# Side-chain changes in a minibinder against a Dictyobacter carrier domain

## Sequences and site

Target, a carrier domain-containing protein from Dictyobacter: MDRAQVYTQLKDYFTYRVLDGIDEEIDEYTPLLDWGFINSLEIAHLVAFIHETYGLDVPPDKMVPAVFQNLHTITNMVMEISPLTV

Starting binder, 92 residues: MREEVRERFEELKRGLERIFDEDIDRLLDSGMPEMLAEAYLMARLESKLGEFIKENDLSEDEIEEIVEEFRELLEELMREMREVYREYERRQ

Structure prediction before any mutation:
């Protein structure tokens, strides 16, 4: 799994599904959680998207605010829970 | 809704309640913040519904009915979860 591809897919997801109607561009480090752009519902949908797209289950130990703060940390979490070898 | 599908869906709903009951104590013990616990449970319960829909070759009408009943159950469980979290915080 390619980190750049995962990042692009997550950014597209947020742009179209979560941030639709918001006039601001976001970048990799935009503090989505602290600025209130995402809440429990958006995080639930994100977790479901990760499962549907990558076949991955986000474990309870990754359910912490620091992991969901921005696209950078979210992408890192997806890469961490992915299989690393064939 | 076909009687076979109704019976399987009622079994699913009981399974969702069981998952909720099993998970809530673990989430409290782990110290997971309420907002993230809510997100975790919603995602998990929705995944079970998605699996059910995929496995049971359902008509459009059946899917609509099932999704509506699931939303009602989900709302009930999320209210219960928030009450459990409030009670836990009061006793700390």
């Amino acid at each position: 799994m390619d980190r750049a591809q995962v990042y692009t897919q997550l950014k597209d997801y947020f742009t179209y599904r979560v941030l639709d109607g918001i006039d601001e561009e976001i970048d990799e480090y935009t503090p989505l959680l602290d600025w209130g752009f995402i809440n429990s519902l958006e995080i639930a949908h994100l977790v479901a998207f990760i499962h549907e797209t990558y076949g991955l289950d986000v474990p309870p130990d990754k359910m912490v605010p620091a992991v969901f703060q921005n696209l950078h940390t979210i992408t890192n979490m997806v890469m961490e829970i992915s299989p690393l070898t064939v | 809704m076909r009687e076979e599908v109704r019976e399987r869906f009622e079994e699913l709903k009981r399974g969702l309640e069981r998952i909720f009951d099993e998970d809530i104590d673990r989430l409290l013990d782990s110290g997971m913040p309420e907002m993230l616990a809510e997100a975790y449970l919603m995602a998990r319960l929705e995944s079970k519904l998605g699996e059910f829909i995929k496995e049971n070759d359902l008509s459009e009408d059946e899917i609509e009915e099932i999704v509506e009943e699931f939303r009602e159950l989900l709302e009930e469980l999320m209210r219960e979860m928030r009450e459990v979290y409030r009670e836990y915080e009061r006793r700390q």

The site includes the target's helical residues L33, S40, L41, I43, A44, H45, V47, A48, P60, P65 and F68, and its loop residues N39, M63 and V64. The binder meets it with helix 2 and the preceding loop. All structures and binding effects here are computed, not measured.

Changes are always to the binder. Each mutant is compared with the parent sequence, the best design up to that point.

## Helix 2 and the preceding loop

The first mutant is E38→N + M42→P, both in helix 2. E38 hydrogen-bonds to target S40, and M42 rests against target S40 and A44. Predicted affinity is much lower, with no reliable binding geometry. Proline may disrupt the helix, although the shorter asparagine could also contribute.

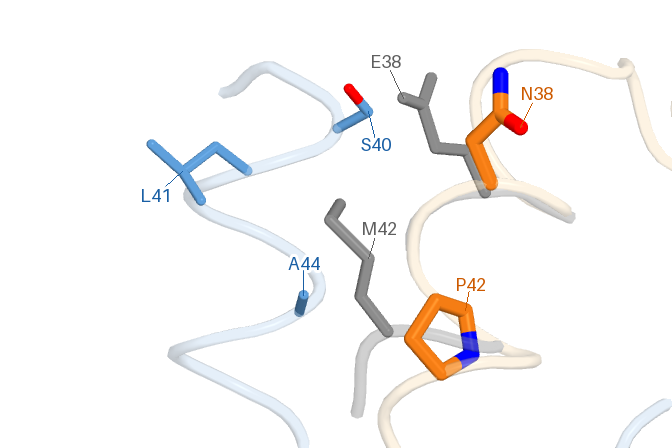
E38→N + M42→P near target S40, L41 and A44, with old side chains gray, new ones orange and target residues blue. Here and below, any dashes link polar atoms that lie close in one sampled model; the discussion ignores those that don't recur across predictions.

Y40→E + E46→A replaces a tyrosine lying against target P60 and M63 and a glutamate that grazes target H45. The pair is predicted to weaken binding greatly, and the complex is not modelled with confidence. Trading an aromatic ring for a charge beside nonpolar residues is the likelier cause.

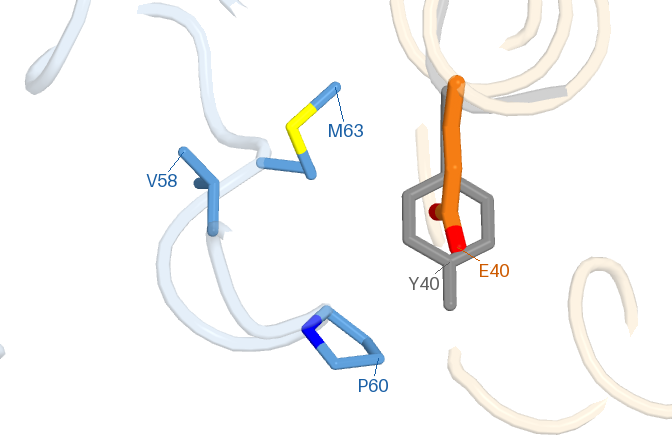
Y40→E near target V58, P60 and M63.

In M32→L + L36→F, the loop methionine contacts target P60 and M63, while the helix 2 leucine sits among target I43, M63, V64 and P65. Predicted binding is weaker. F36 additionally reaches target L33 and F68, but L32 loses P60. That loss or the rigid ring's bulk may outweigh the added contacts.

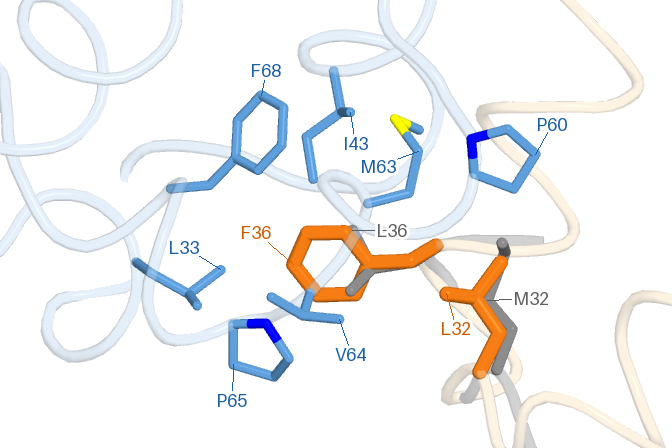
M32→L + L36→F with target L33, I43, P60, M63, V64, P65 and F68.

E3→R + L36→M combines a helix 1 position that has no stable target contact with the same pocket leucine. Predicted affinity is higher, and this mutant becomes the parent sequence. M36 keeps the leucine's partners and adds target F68, while binder M42 gains target L41 and binder M35 loses target I43. Flexible methionine probably fits the pocket better, though an effect of R3, still out of contact, is not excluded.

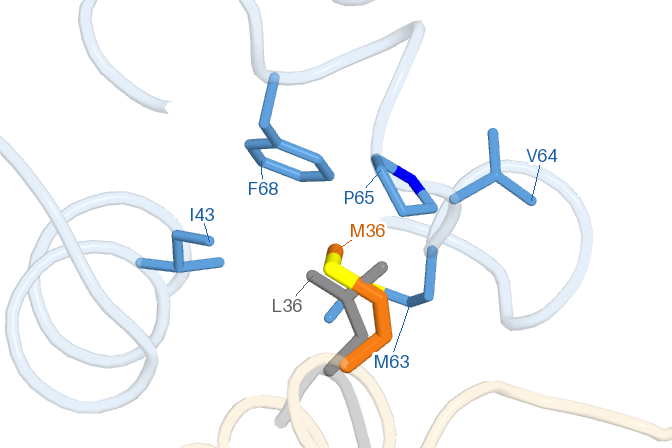
L36→M among target I43, M63, V64, P65 and F68.

## Around the start of helix 2

M35→V + M42→H replaces methionines touching target L33 and S40, and target S40, L41 and A44, respectively. Predicted binding is far weaker, with no dependable placement of the binder. Valine suits helices poorly and histidine is more polar than methionine, so either could be responsible.

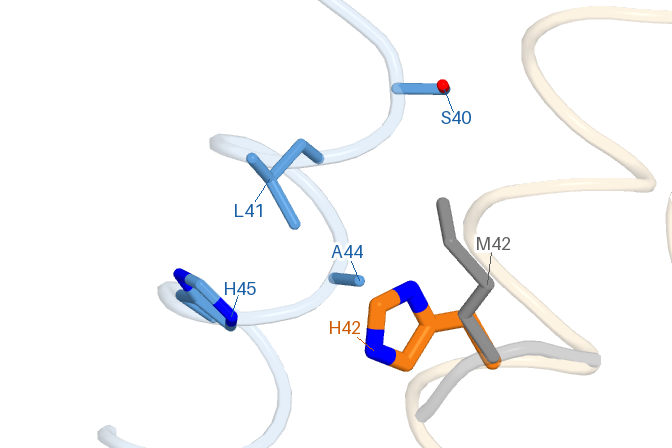
M42→H beside target S40, L41, A44 and H45.

P33→N alters a loop proline that only brushes target M63 and P65 in the parent sequence. The change is predicted to strengthen binding and is retained. N33 merely grazes P65, and binder M35 picks up target N39. These contacts explain little; a less constrained loop may seat the helix better.

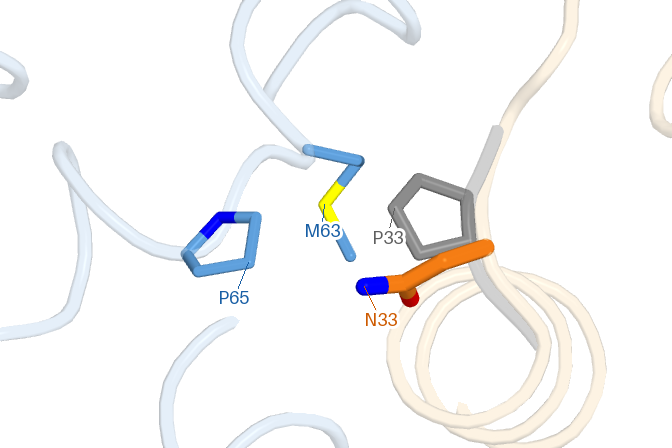
P33→N near target M63 and P65.

M35→E puts a carboxylate in place of the side chain now touching target L33, N39 and S40. Predicted affinity is much lower, and no convincing complex emerges. Partly burying a negative charge near L33 is probably costly.

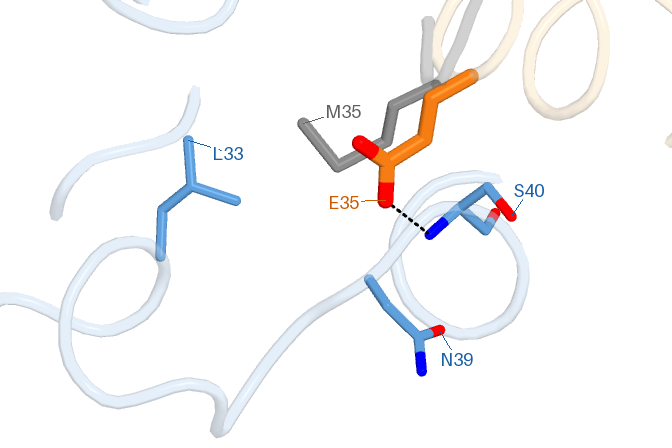
M35→E beside target L33, N39 and S40.

M35→Q replaces the same methionine, with the same partners, by an amide. Predicted binding is essentially unchanged, and the parent sequence stays. Q35 contacts only target S40, so the L33 and N39 contacts appear dispensable. Because glutamine and glutamate are similar in shape, the preceding result probably reflects charge.

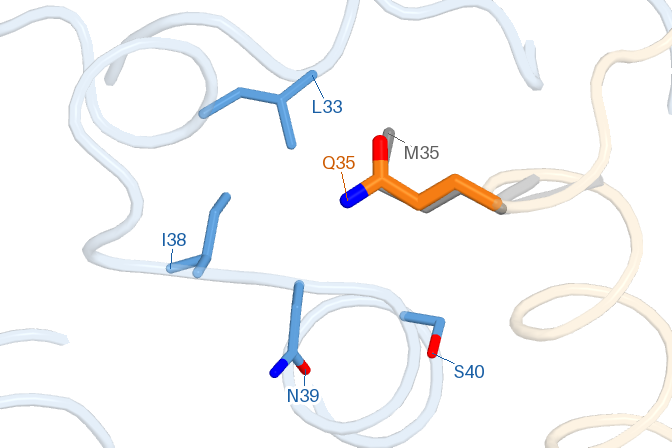
M35→Q with target L33, I38, N39 and S40.

## The flanks of the interface

E46→I + Y88→W changes the helix 2 glutamate at the fringe of target H45 and a helix 3 tyrosine without lasting target contact. Predicted binding is stronger, and both changes are carried forward. I46 lies against target A44, H45 and A48, although binder M35 loses target N39 and binder E38 keeps only its hydrogen bond to target S40. W88 stays off the interface, so nonpolar coverage of the small alanines is the likelier source of the gain.

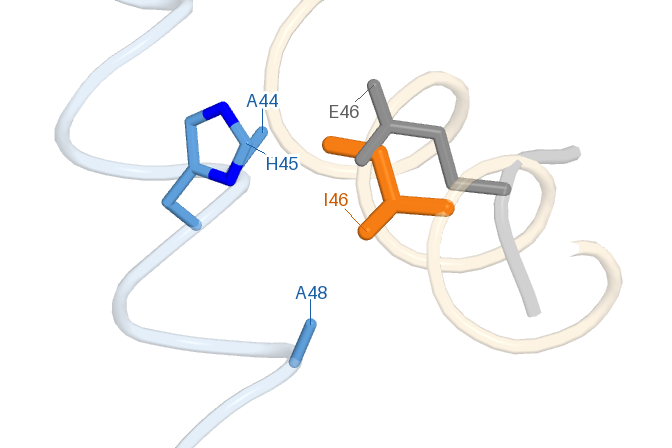
E46→I against target A44, H45 and A48.

R26→F + L49→V involves helix 1 and helix 2 residues, neither in steady contact with the target. Predicted affinity is higher, giving a new parent sequence. F26 now meets target P60, while V49 remains out of contact. Aromatic rings pack well against proline, which plausibly explains the gain, though the two changes are not tested separately.

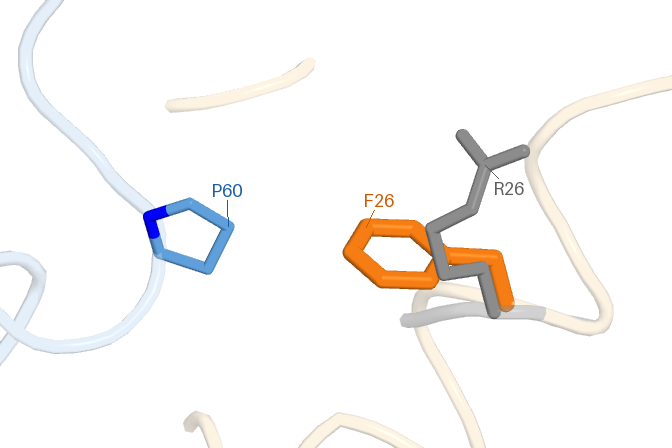
R26→F beside target P60.

## Contacts around target P60 and S40

M32→A shortens the loop residue that covers target P60 and M63. This is predicted to weaken binding sharply. A32 makes no persistent contact, and binder I46 loses target A44. Alanine appears too short to cover this nonpolar patch.

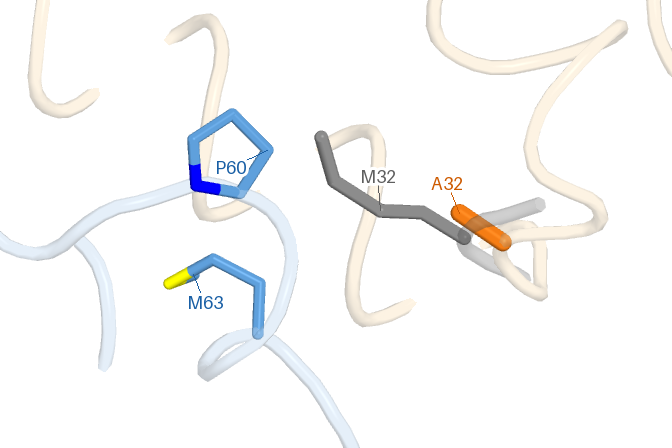
M32→A near target P60 and M63.

A39→I + L74→V changes a helix 2 alanine nestled against target S40, I43 and A44, and a helix 3 leucine that skims target L41. Predicted affinity is far lower, and the binder's position becomes uncertain. There is probably no room for a branched side chain at 39, though V74 could also disturb the fold.

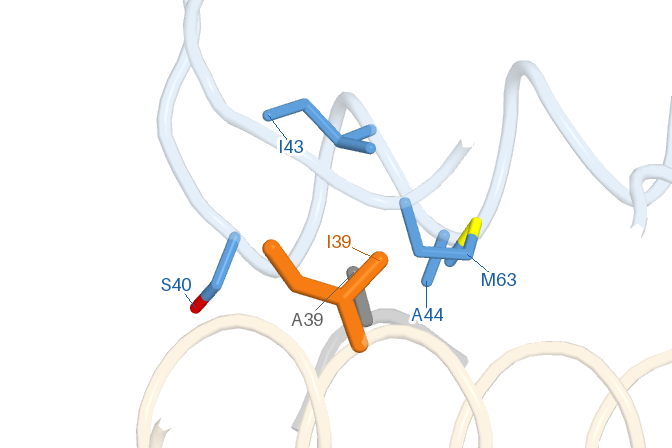
A39→I among target S40, I43, A44 and M63.

E38→G + L74→M removes the side chain hydrogen-bonded to target S40 and again replaces the leucine near target L41. Predicted binding is weaker. G38 and M74 make only marginal contact, and binder F26 loses target P60. New backbone hydrogen bonds from binder M35 and A39 to S40 apparently do not compensate, and glycine may also loosen the helix.

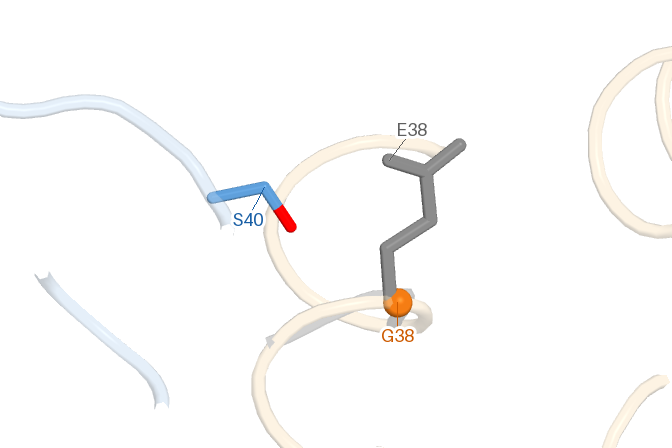
E38→G beside target S40.

M32→Y places an aromatic ring where methionine meets target P60 and M63. Predicted affinity is much lower. Y32 keeps both partners and hydrogen-bonds to the P60 backbone, but binder Y40 loses its own P60 contact. The ring may crowd out its neighbor; together with the alanine result, this suggests a narrow size preference.

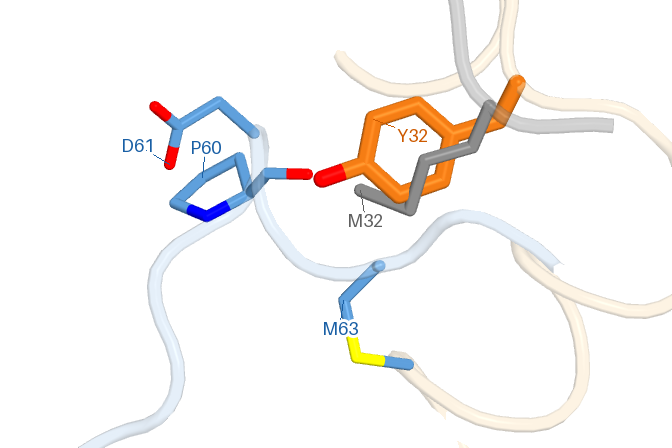
M32→Y with target P60, D61 and M63.

M35→Q is repeated in the current parent sequence, where the methionine touches target L33 and S40. Predicted binding is again about the same, and the change is not adopted. Q35 retains only S40, further suggesting that L33 contributes little.

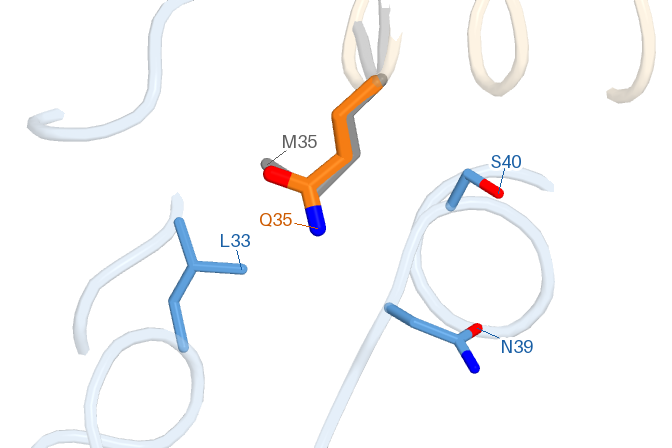
M35→Q near target L33, N39 and S40.

M35→P substitutes proline for that methionine beside target L33 and S40. Predicted affinity is comparable, and the parent sequence stands. P35 scarcely reaches S40. Proline is probably tolerated because 35 lies near the helix start, where its missing backbone NH matters little. This tolerance also casts suspicion on H42 in the earlier M35→V + M42→H mutant.

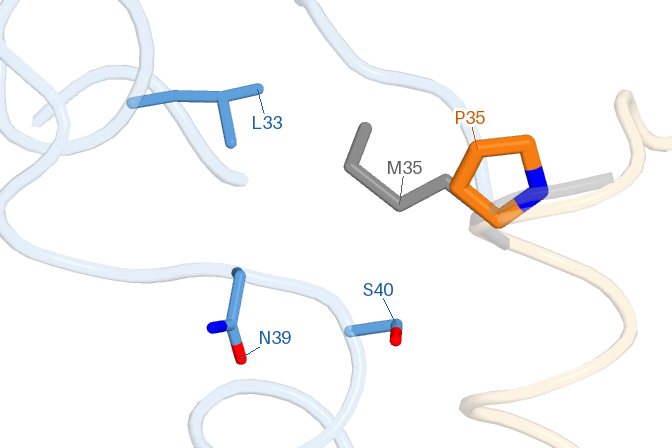
M35→P near target L33, N39 and S40.

M36→N + Y40→W replaces the methionine among target I43, M63, V64, P65 and F68, and the tyrosine on target P60 and M63. The pair is predicted to weaken binding severely, leaving no trustworthy model of the complex. Asparagine would put a short polar group in a hydrophobic pocket, and tryptophan may be too large; their effects cannot be separated.

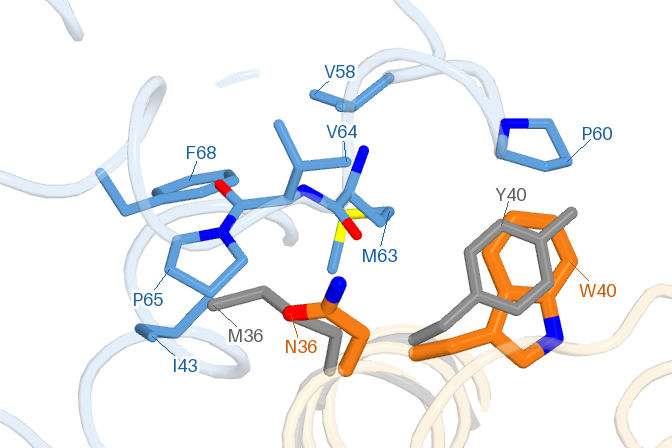
M36→N + Y40→W laid onto the parent's pose, with target I43, V58, P60, M63, V64, P65 and F68.

## What the target favors

The best design overall is the parent sequence produced by R26→F + L49→V: MRREVRERFEELKRGLERIFDEDIDFLLDSGMNEMMAEAYLMARLISKVGEFIKENDLSEDEIEEIVEEFRELLEELMREMREVYREWERRQ

It carries E3→R + R26→F + P33→N + L36→M + E46→I + L49→V + Y88→W. Its predicted binding is much stronger than that of the starting design, and its interface is modelled with confidence.

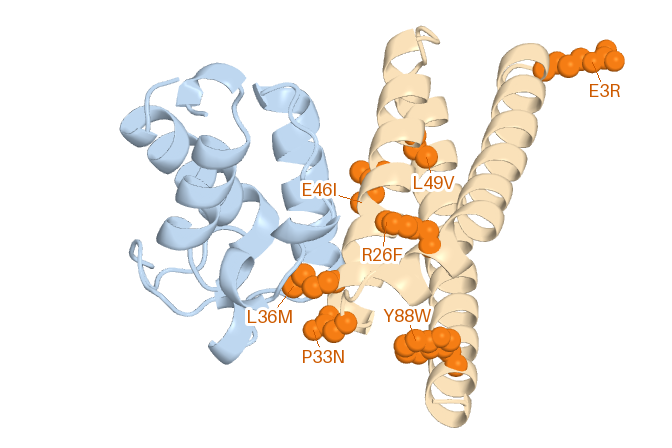
The final complex, with the target pale blue, the binder pale orange and side chains that differ from the start as orange spheres.

The predictions favor nonpolar side chains of well-matched size. Binder M36 fills the pocket formed by target I43, M63, V64, P65 and F68, while binder F26, M32 and Y40 share target P60, the latter two also covering M63. Along the target helix from S40 to A48, the favored design has small alanines at binder 39 and 43, methionine at 42 and isoleucine at 46. Binder E38 hydrogen-bonds to target S40, and binder K54 forms a salt bridge with target E52; neither K54 nor A43 is tested. Asparagine is preferred to proline at binder 33, and position 35 accepts methionine, glutamine or proline.

Single changes argue against glutamate at binder 35 and against alanine or tyrosine at 32. With less certainty, paired changes argue against asparagine or phenylalanine at 36, glycine or asparagine at 38, added bulk at 39, glutamate or tryptophan at 40, and proline or histidine at 42. An extra contact or hydrogen bond does not reliably raise predicted affinity, particularly when existing packing on target P60 is lost.